User: The target is dihydrofolate reductase from Actinomycetes: MRKLVYYVAVTLDGFIAAEDGTYDGFLFEGDHMTGIDYPDAVPTQAREALGLRDTPNRHFDTVLMGRNTYEVPGGLPSPYAHLRQIVVSTQVTGTPSDVEVVRSDVAGRVAALKEEDGLDIWLCGGGKLAAELLPQIDALRLKIHPVLFGRGIPLFDGKAGITKFRRTDAQLFESGVSFMTYERN

The starting design is a 90-residue minibinder: MRFKDEEERRRFERFLRKRERYFRLLRELEELVKRGEFSEEIKRQLRYLRKAAKVIFDAAQRGYPVRILFMLLETFSREYFKLRKKVYES

Computed backbone of the complex, before any changes:
Amino acid sequence: MRKLVYYVAVTLDGFIAAEDGTYDGFLFEGDHMTGIDYPDAVPTQAREALGLRDTPNRHFDTVLMGRNTYEVPGGLPSPYAHLRQIVVSTQVTGTPSDVEVVRSDVAGRVAALKEEDGLDIWLCGGGKLAAELLPQIDALRLKIHPVLFGRGIPLFDGKAGITKFRRTDAQLFESGVSFMTYERN
Amino acid sequence: MRFKDEEERRRFERFLRKRERYFRLLRELEELVKRGEFSEEIKRQLRYLRKAAKVIFDAAQRGYPVRILFMLLETFSREYFKLRKKVYES
Repeated sequence: MRKLVYYVAVTLDGFIAAEDGTYDGFLFEGDHMTGIDYPDAVPTQAREALGLRDTPNRHFDTVLMGRNTYEVPGGLPSPYAHLRQIVVSTQVTGTPSDVEVVRSDVAGRVAALKEEDGLDIWLCGGGKLAAELLPQIDALRLKIHPVLFGRGIPLFDGKAGITKFRRTDAQLFESGVSFMTYERN
Repeated sequence: MRFKDEEERRRFERFLRKRERYFRLLRELEELVKRGEFSEEIKRQLRYLRKAAKVIFDAAQRGYPVRILFMLLETFSREYFKLRKKVYES
């Protein structure tokens, strides 16, 4: 069965972005830059700019985005054209044919996706969608950076009960970044 | 270039500093590869990084939002460090 994986960078104090949605406070240099080969998570604009357009998917074949994650200023209408693209929103309109908009019962849509054959489902963000889908999340793959934002978009932004995970992988880098995988008990 | 506030201007200035650092790192890697004997695969990957550097420079000139500029720069850095590792392990 395919897994819903929350794959994201996060600060020591639990933020995935600054209040304005920017993430340039994360470390873009260091040995952690070679630690995971996830070309699947590279957006179309960067894949084309860096000659990665035809790189095959290795981990994910589907991306699930909230509205603010999808509507990035200057971004393409199909930001991850190499993946099945699903946007969860009651407000998003005018999307291209390769972008599916889910307006209700996102948990039911995720359950249906998990029953299909394929690679895993990447929950890209943001914190509100992650909180809504917490019961459906099978794993957290966290890139924990040695920084504090102080304020920002939290990893889970909303109602969430106490939920236990088991750590199944840890990679520590000289840069101070740590890649941690937690799976649902 | 016009910015909506001082914070956006400071972010763009941080972008410019990081971009110049990575363009310098690319030039240093290019000099290393030029002086040695490396595969055509490594040379091709290096040419793609040079093209990507031009795309990033052009995007900044066109006034792309700073968030997009950092997304491009992050991906550039990842590909640079992957190639650098291959070069040093050759």

Where do they meet?

Model: Binder helix 3 lies across target Y23, F28, M33 and the helix bearing A46 and L50. Helix 2 touches target A49 and L50, while helix 1 arginines pair with target D20, D24 and E29. Every structure and binding effect here is computed, not measured. Each step edits the binder and is compared with the incumbent, the best design so far.

User: In helix 3, I68 touches target Q45 and G74, and T75 touches target A46 and L50. Are I68→F and T75→V bad news for binding?

Model: Neither good nor bad, by prediction, so the incumbent stays. F68 keeps only Q45, while V75 adds target V42. Valine, threonine's nonpolar counterpart, probably fits the same space.

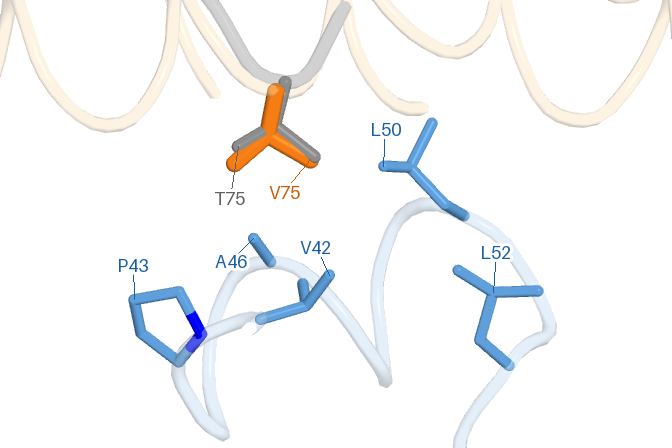
T75→V near target V42, A46 and L50, with the old side chain gray, the new one orange and target residues blue. These views use one predicted model apiece and draw its polar contacts as dashes; the discussion ignores those that don't recur across predictions.

User: Y22 in helix 1 hydrogen-bonds to target F28's backbone and touches E29; loop residue P65 meets target P73 and G74. Is binding impaired by Y22→T and P65→L?

Model: Yes, predicted binding is severely impaired, and no reliable pose emerges. Threonine may be too short, or the loop may need proline's rigidity.

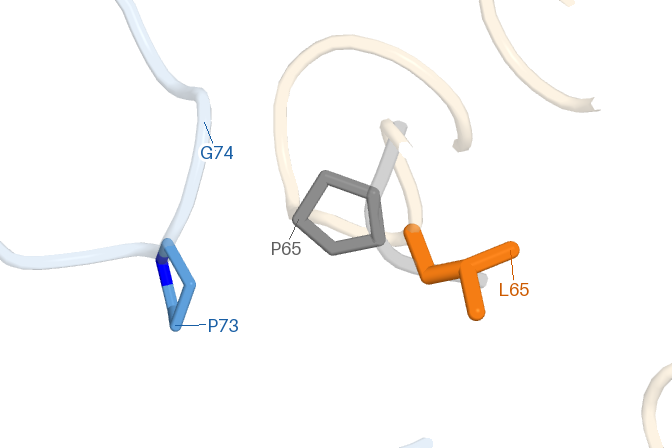
P65→L overlaid on the earlier pose, beside target P73 and G74.

User: F81 in helix 3 rests against target E29 and M33. How does F81→Q, with T75→M by target A46 and L50, change binding?

Model: It sharply erodes predicted binding, leaving the placement uncertain. Methionine could crowd the target helix, and glutamine gives up the ring's broad surface.

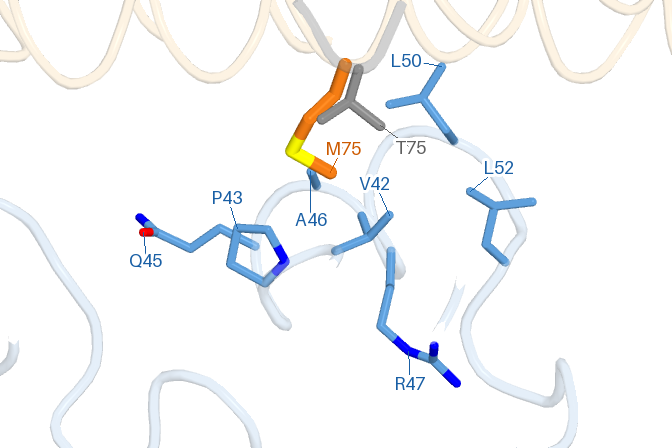
T75→M overlaid on the earlier pose, near target V42, A46 and L50.

User: R78 in helix 3 touches target M33, as F81 does, and sits near the like-charged target K143. Evaluate R78→Q with F81→E.

Model: Predicted affinity decreases steeply, with no dependable pose. Glutamate removes the ring and may repel target E29, though the edits are not separated.

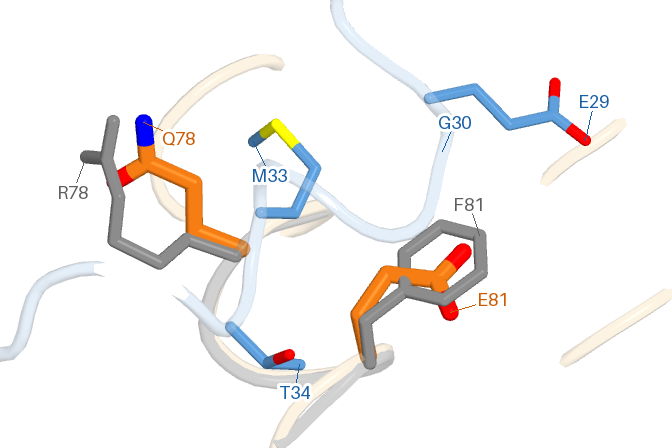
R78→Q and F81→E overlaid on the earlier pose, near target E29, M33 and T34.

User: At those same 75 and 81 contacts, do T75→Y and F81→N damage the interface?

Model: Yes, predicted binding suffers greatly, and the model cannot settle on a complex. Tyrosine may be too bulky, but loss of the ring at 81 could again suffice.

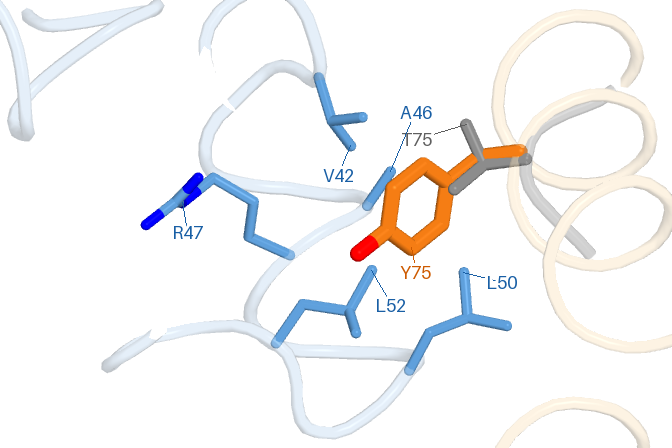
T75→Y overlaid on the earlier pose, near target A46, L50 and L52.

User: F70 in helix 3 lies against target D24 and F28. Should the F70→S variant bind worse than the incumbent?

Model: Yes, far worse by prediction, with no trustworthy pose. Serine probably leaves a gap where the ring meets target F28.

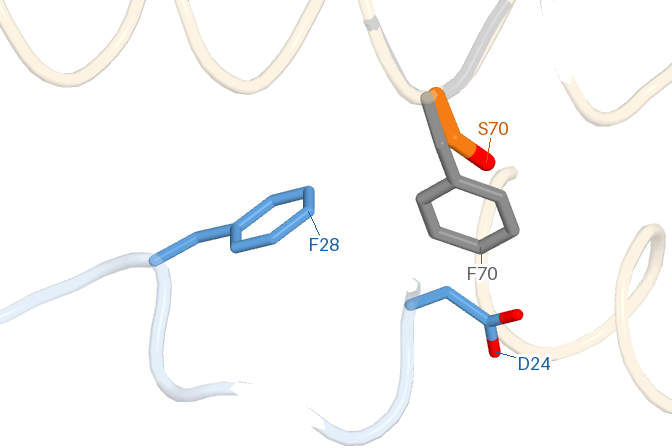
F70→S overlaid on the earlier pose, beside target D24 and F28.

User: L25 in helix 1 has no consistent target contact. Is L25→R bad news?

Model: No, it's good news for predicted binding, and this becomes the incumbent. R25 forms a salt bridge with target E29, and binder K18 gains a hydrogen bond to target D24's backbone. A long, positive side chain likely suits this acidic loop.

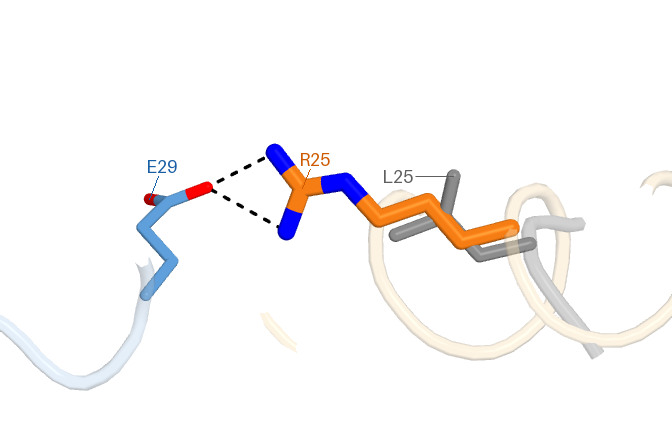
L25→R beside target E29.

User: Back at F70, against target D24 and F28, is binding impaired by F70→Y?

Model: Yes, heavily, in the prediction. Y70 touches the same residues, but the pose shifts and binder E74 loses its hydrogen bond and contact with target Y23. The site seems to need a ring yet accommodate the extra hydroxyl poorly.

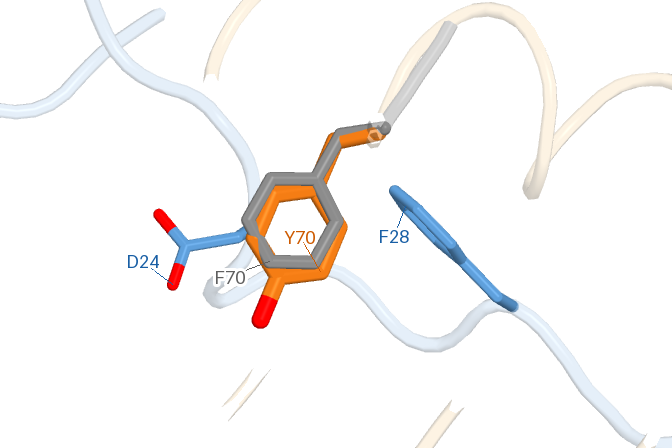
F70→Y beside target D24 and F28.

User: How does I68→Y, where isoleucine meets target Q45 and G74, change binding?

Model: It leaves predicted binding about as is, and the incumbent stands. Y68 hydrogen-bonds to Q45 and reaches target P73 and L76. Losses elsewhere, including binder R21's salt bridge to target E29, may cancel the gains.

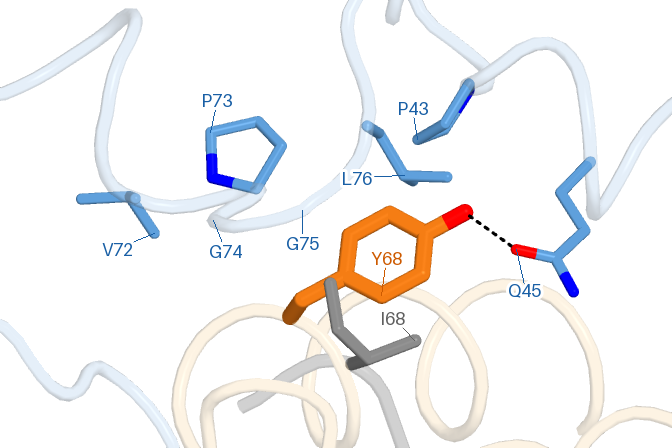
I68→Y near target Q45, P73 and L76.

User: F81 now covers target E29, G30 and M33. Evaluate F81→S.

Model: Predicted affinity decreases drastically, and the pose becomes unreliable. This lone edit suggests that the ring is needed, which could also explain the earlier paired edits at 81.

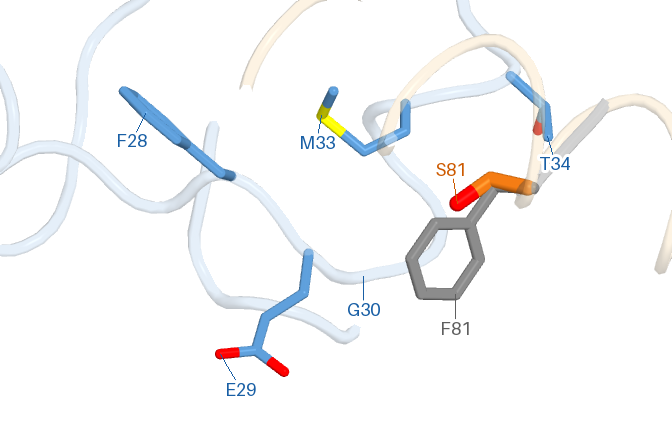
F81→S overlaid on the earlier pose, near target E29, G30 and M33.

User: K18 in helix 1 bonds to target D24's backbone, and E79 in helix 3 touches target L52. Do K18→N and E79→I damage the interface?

Model: Yes, binding is expected to suffer badly, with no convincing placement. Asparagine may not reach D24, or branched isoleucine may fit poorly by L52.

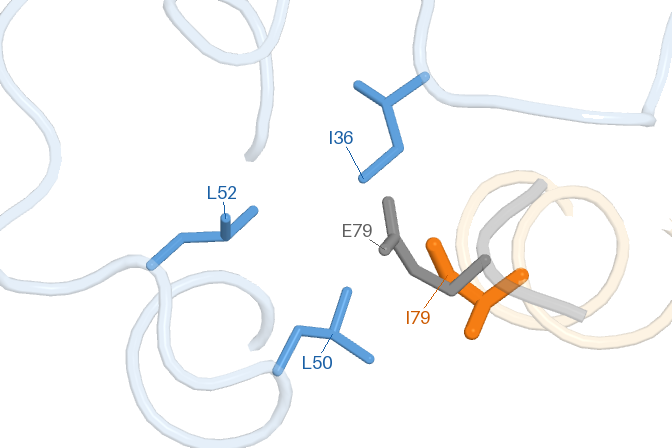
E79→I near target I36, L50 and L52.

User: L72 in helix 3 sits on target A46. Should the L72→R variant bind worse than the incumbent?

Model: Yes, it is predicted to bind much worse, and no firm pose appears. Arginine probably forces a bulky charge onto a nonpolar patch.

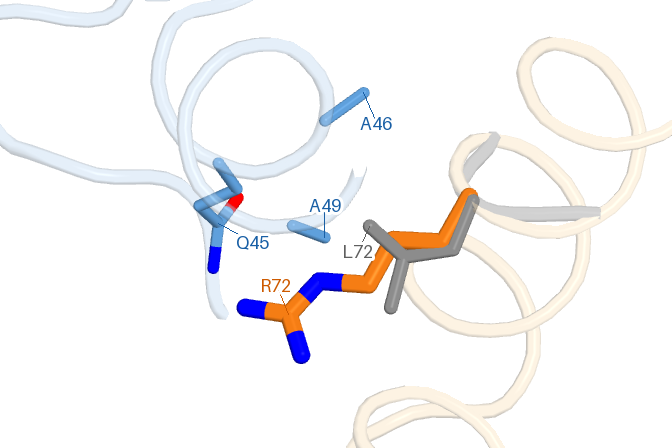
L72→R overlaid on the earlier pose, near target Q45, A46 and A49.

User: R25 pairs with target E29, and S77 in helix 3 touches target F28 and bonds to its backbone. Are R25→H and S77→R bad news?

Model: Yes, very bad news for predicted binding, with the pose unresolved. Histidine likely forfeits the salt bridge, but the starting design manages without it, so crowding by R77 is the stronger suspect.

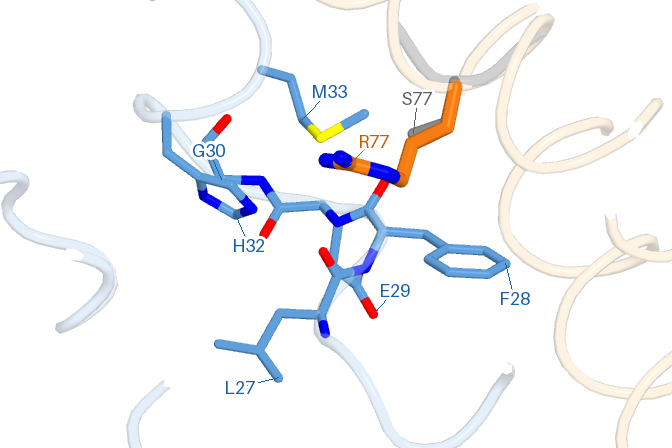
S77→R overlaid on the earlier pose, near target F28, E29 and M33.

User: In helix 3, R67 bonds to target G21's backbone and touches Y23 and V72, while F76 touches target L50. Is binding impaired by R67→H and F76→Y?

Model: Not at all; predicted binding is enhanced, and both edits enter the incumbent. H67 keeps Y23 and V72 without the hydrogen bond, and Y76 only grazes L50. Binder R78 moves from target M33 to I36, K18 loses its backbone bond, and K82 loses its salt bridge to target D37. These contacts do not explain the gain.

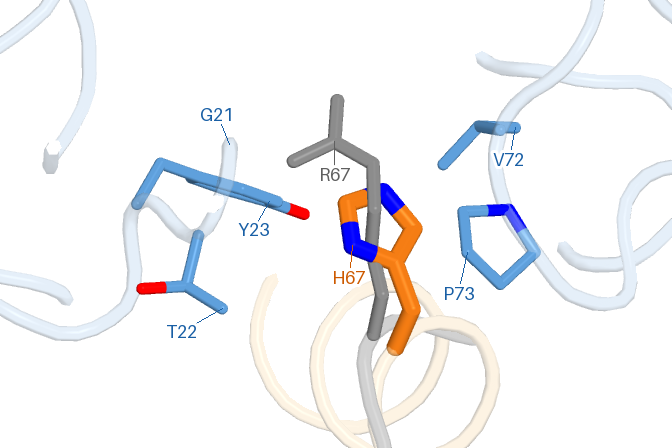
R67→H near target G21, Y23 and V72.

User: Y48 in helix 2 touches target L50 and G51 and bonds to their backbone. How does Y48→N, with F81→Y over target E29, G30 and M33, change binding?

Model: It boosts predicted binding, and both edits carry forward. N48 makes no lasting contact, while Y81 keeps the ring's contacts and hydrogen-bonds to G30's backbone. The K18 and K82 interactions return, and R78 moves back to M33. The new hydroxyl plausibly helps, though neither edit is isolated.

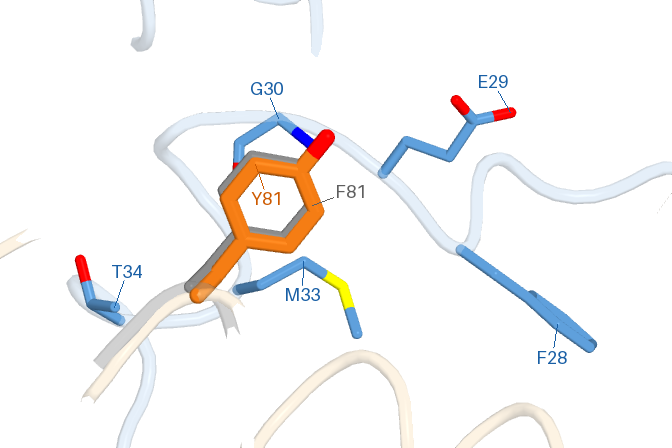
F81→Y near target E29, G30 and M33.

User: Y22 now rests on target F28 and E29, while K51 in helix 2 has no regular target contact. Evaluate Y22→F with K51→R.

Model: Predicted affinity decreases sharply. Neither new residue holds a target contact, and binder Y81 loses its bond to target G30. Y22's hydroxyl may help seat this region, as threonine there also accompanies a large drop.

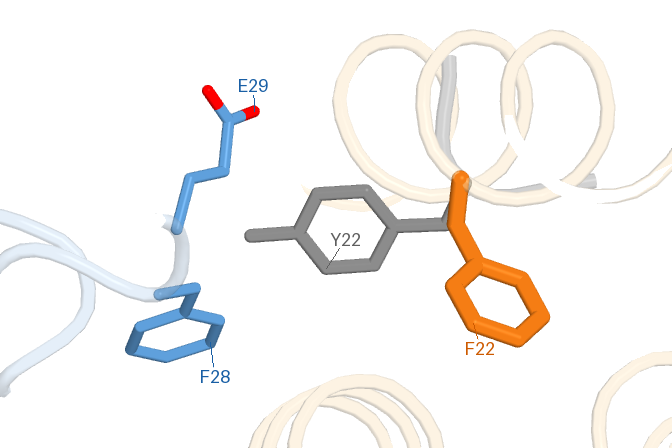
Y22→F beside target F28 and E29.

User: R78 now touches target M33 and bonds to the backbone of M33 and I36. Does R78→E, again with K51→R, damage the interface?

Model: No, predicted binding holds, and the incumbent remains. R51 stays off the target. E78 touches M33 and I36 without those bonds, and binder K82 trades its bridge to target D37 for a bond to I36's backbone. Arginine therefore seems dispensable at 78, and Y22→F is the likelier cause of the previous drop.

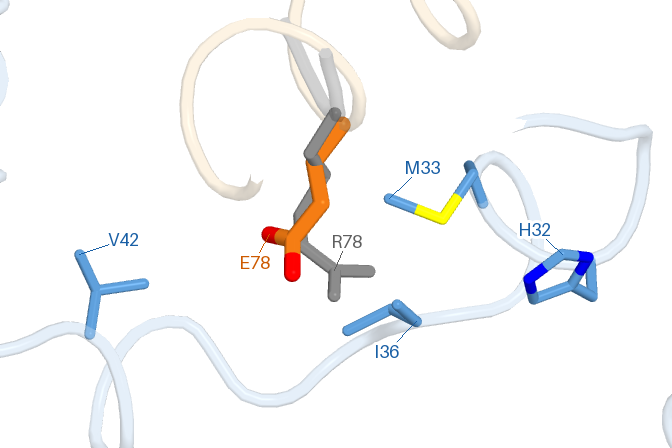
R78→E near target M33 and I36.

User: Which design is best overall?

Model: The one carrying L25→R, Y48→N, R67→H, F76→Y and F81→Y is predicted to bind far better than the start, with a confidently modelled interface: MRFKDEEERRRFERFLRKRERYFRRLRELEELVKRGEFSEEIKRQLRNLRKAAKVIFDAAQRGYPVHILFMLLETYSREYYKLRKKVYES

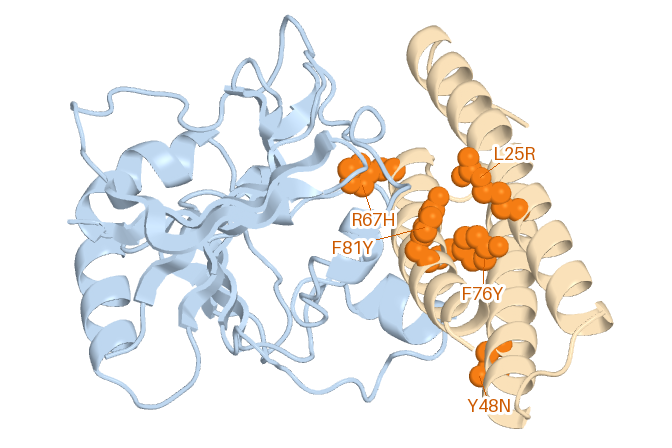
The final complex, with the target pale blue, the binder pale orange and side chains that differ from the start as orange spheres.

User: What does this target want from a binder?

Model: The predictions favor a helix 3 with phenylalanine at 70 against target F28, an aromatic ring at 81 over target G30 and M33, and leucine at 72 on target A46. In helix 1, they favor positive side chains facing the target's acidic loop, notably R25 by E29. With less certainty, since the edits come in pairs, they favor Y22, a small hydrogen-bonding residue at 77 and a compact one at 75. Positions 68 and 78 appear tolerant.

They disfavor serine or tyrosine at 70, arginine at 72, and polar residues without a ring at 81.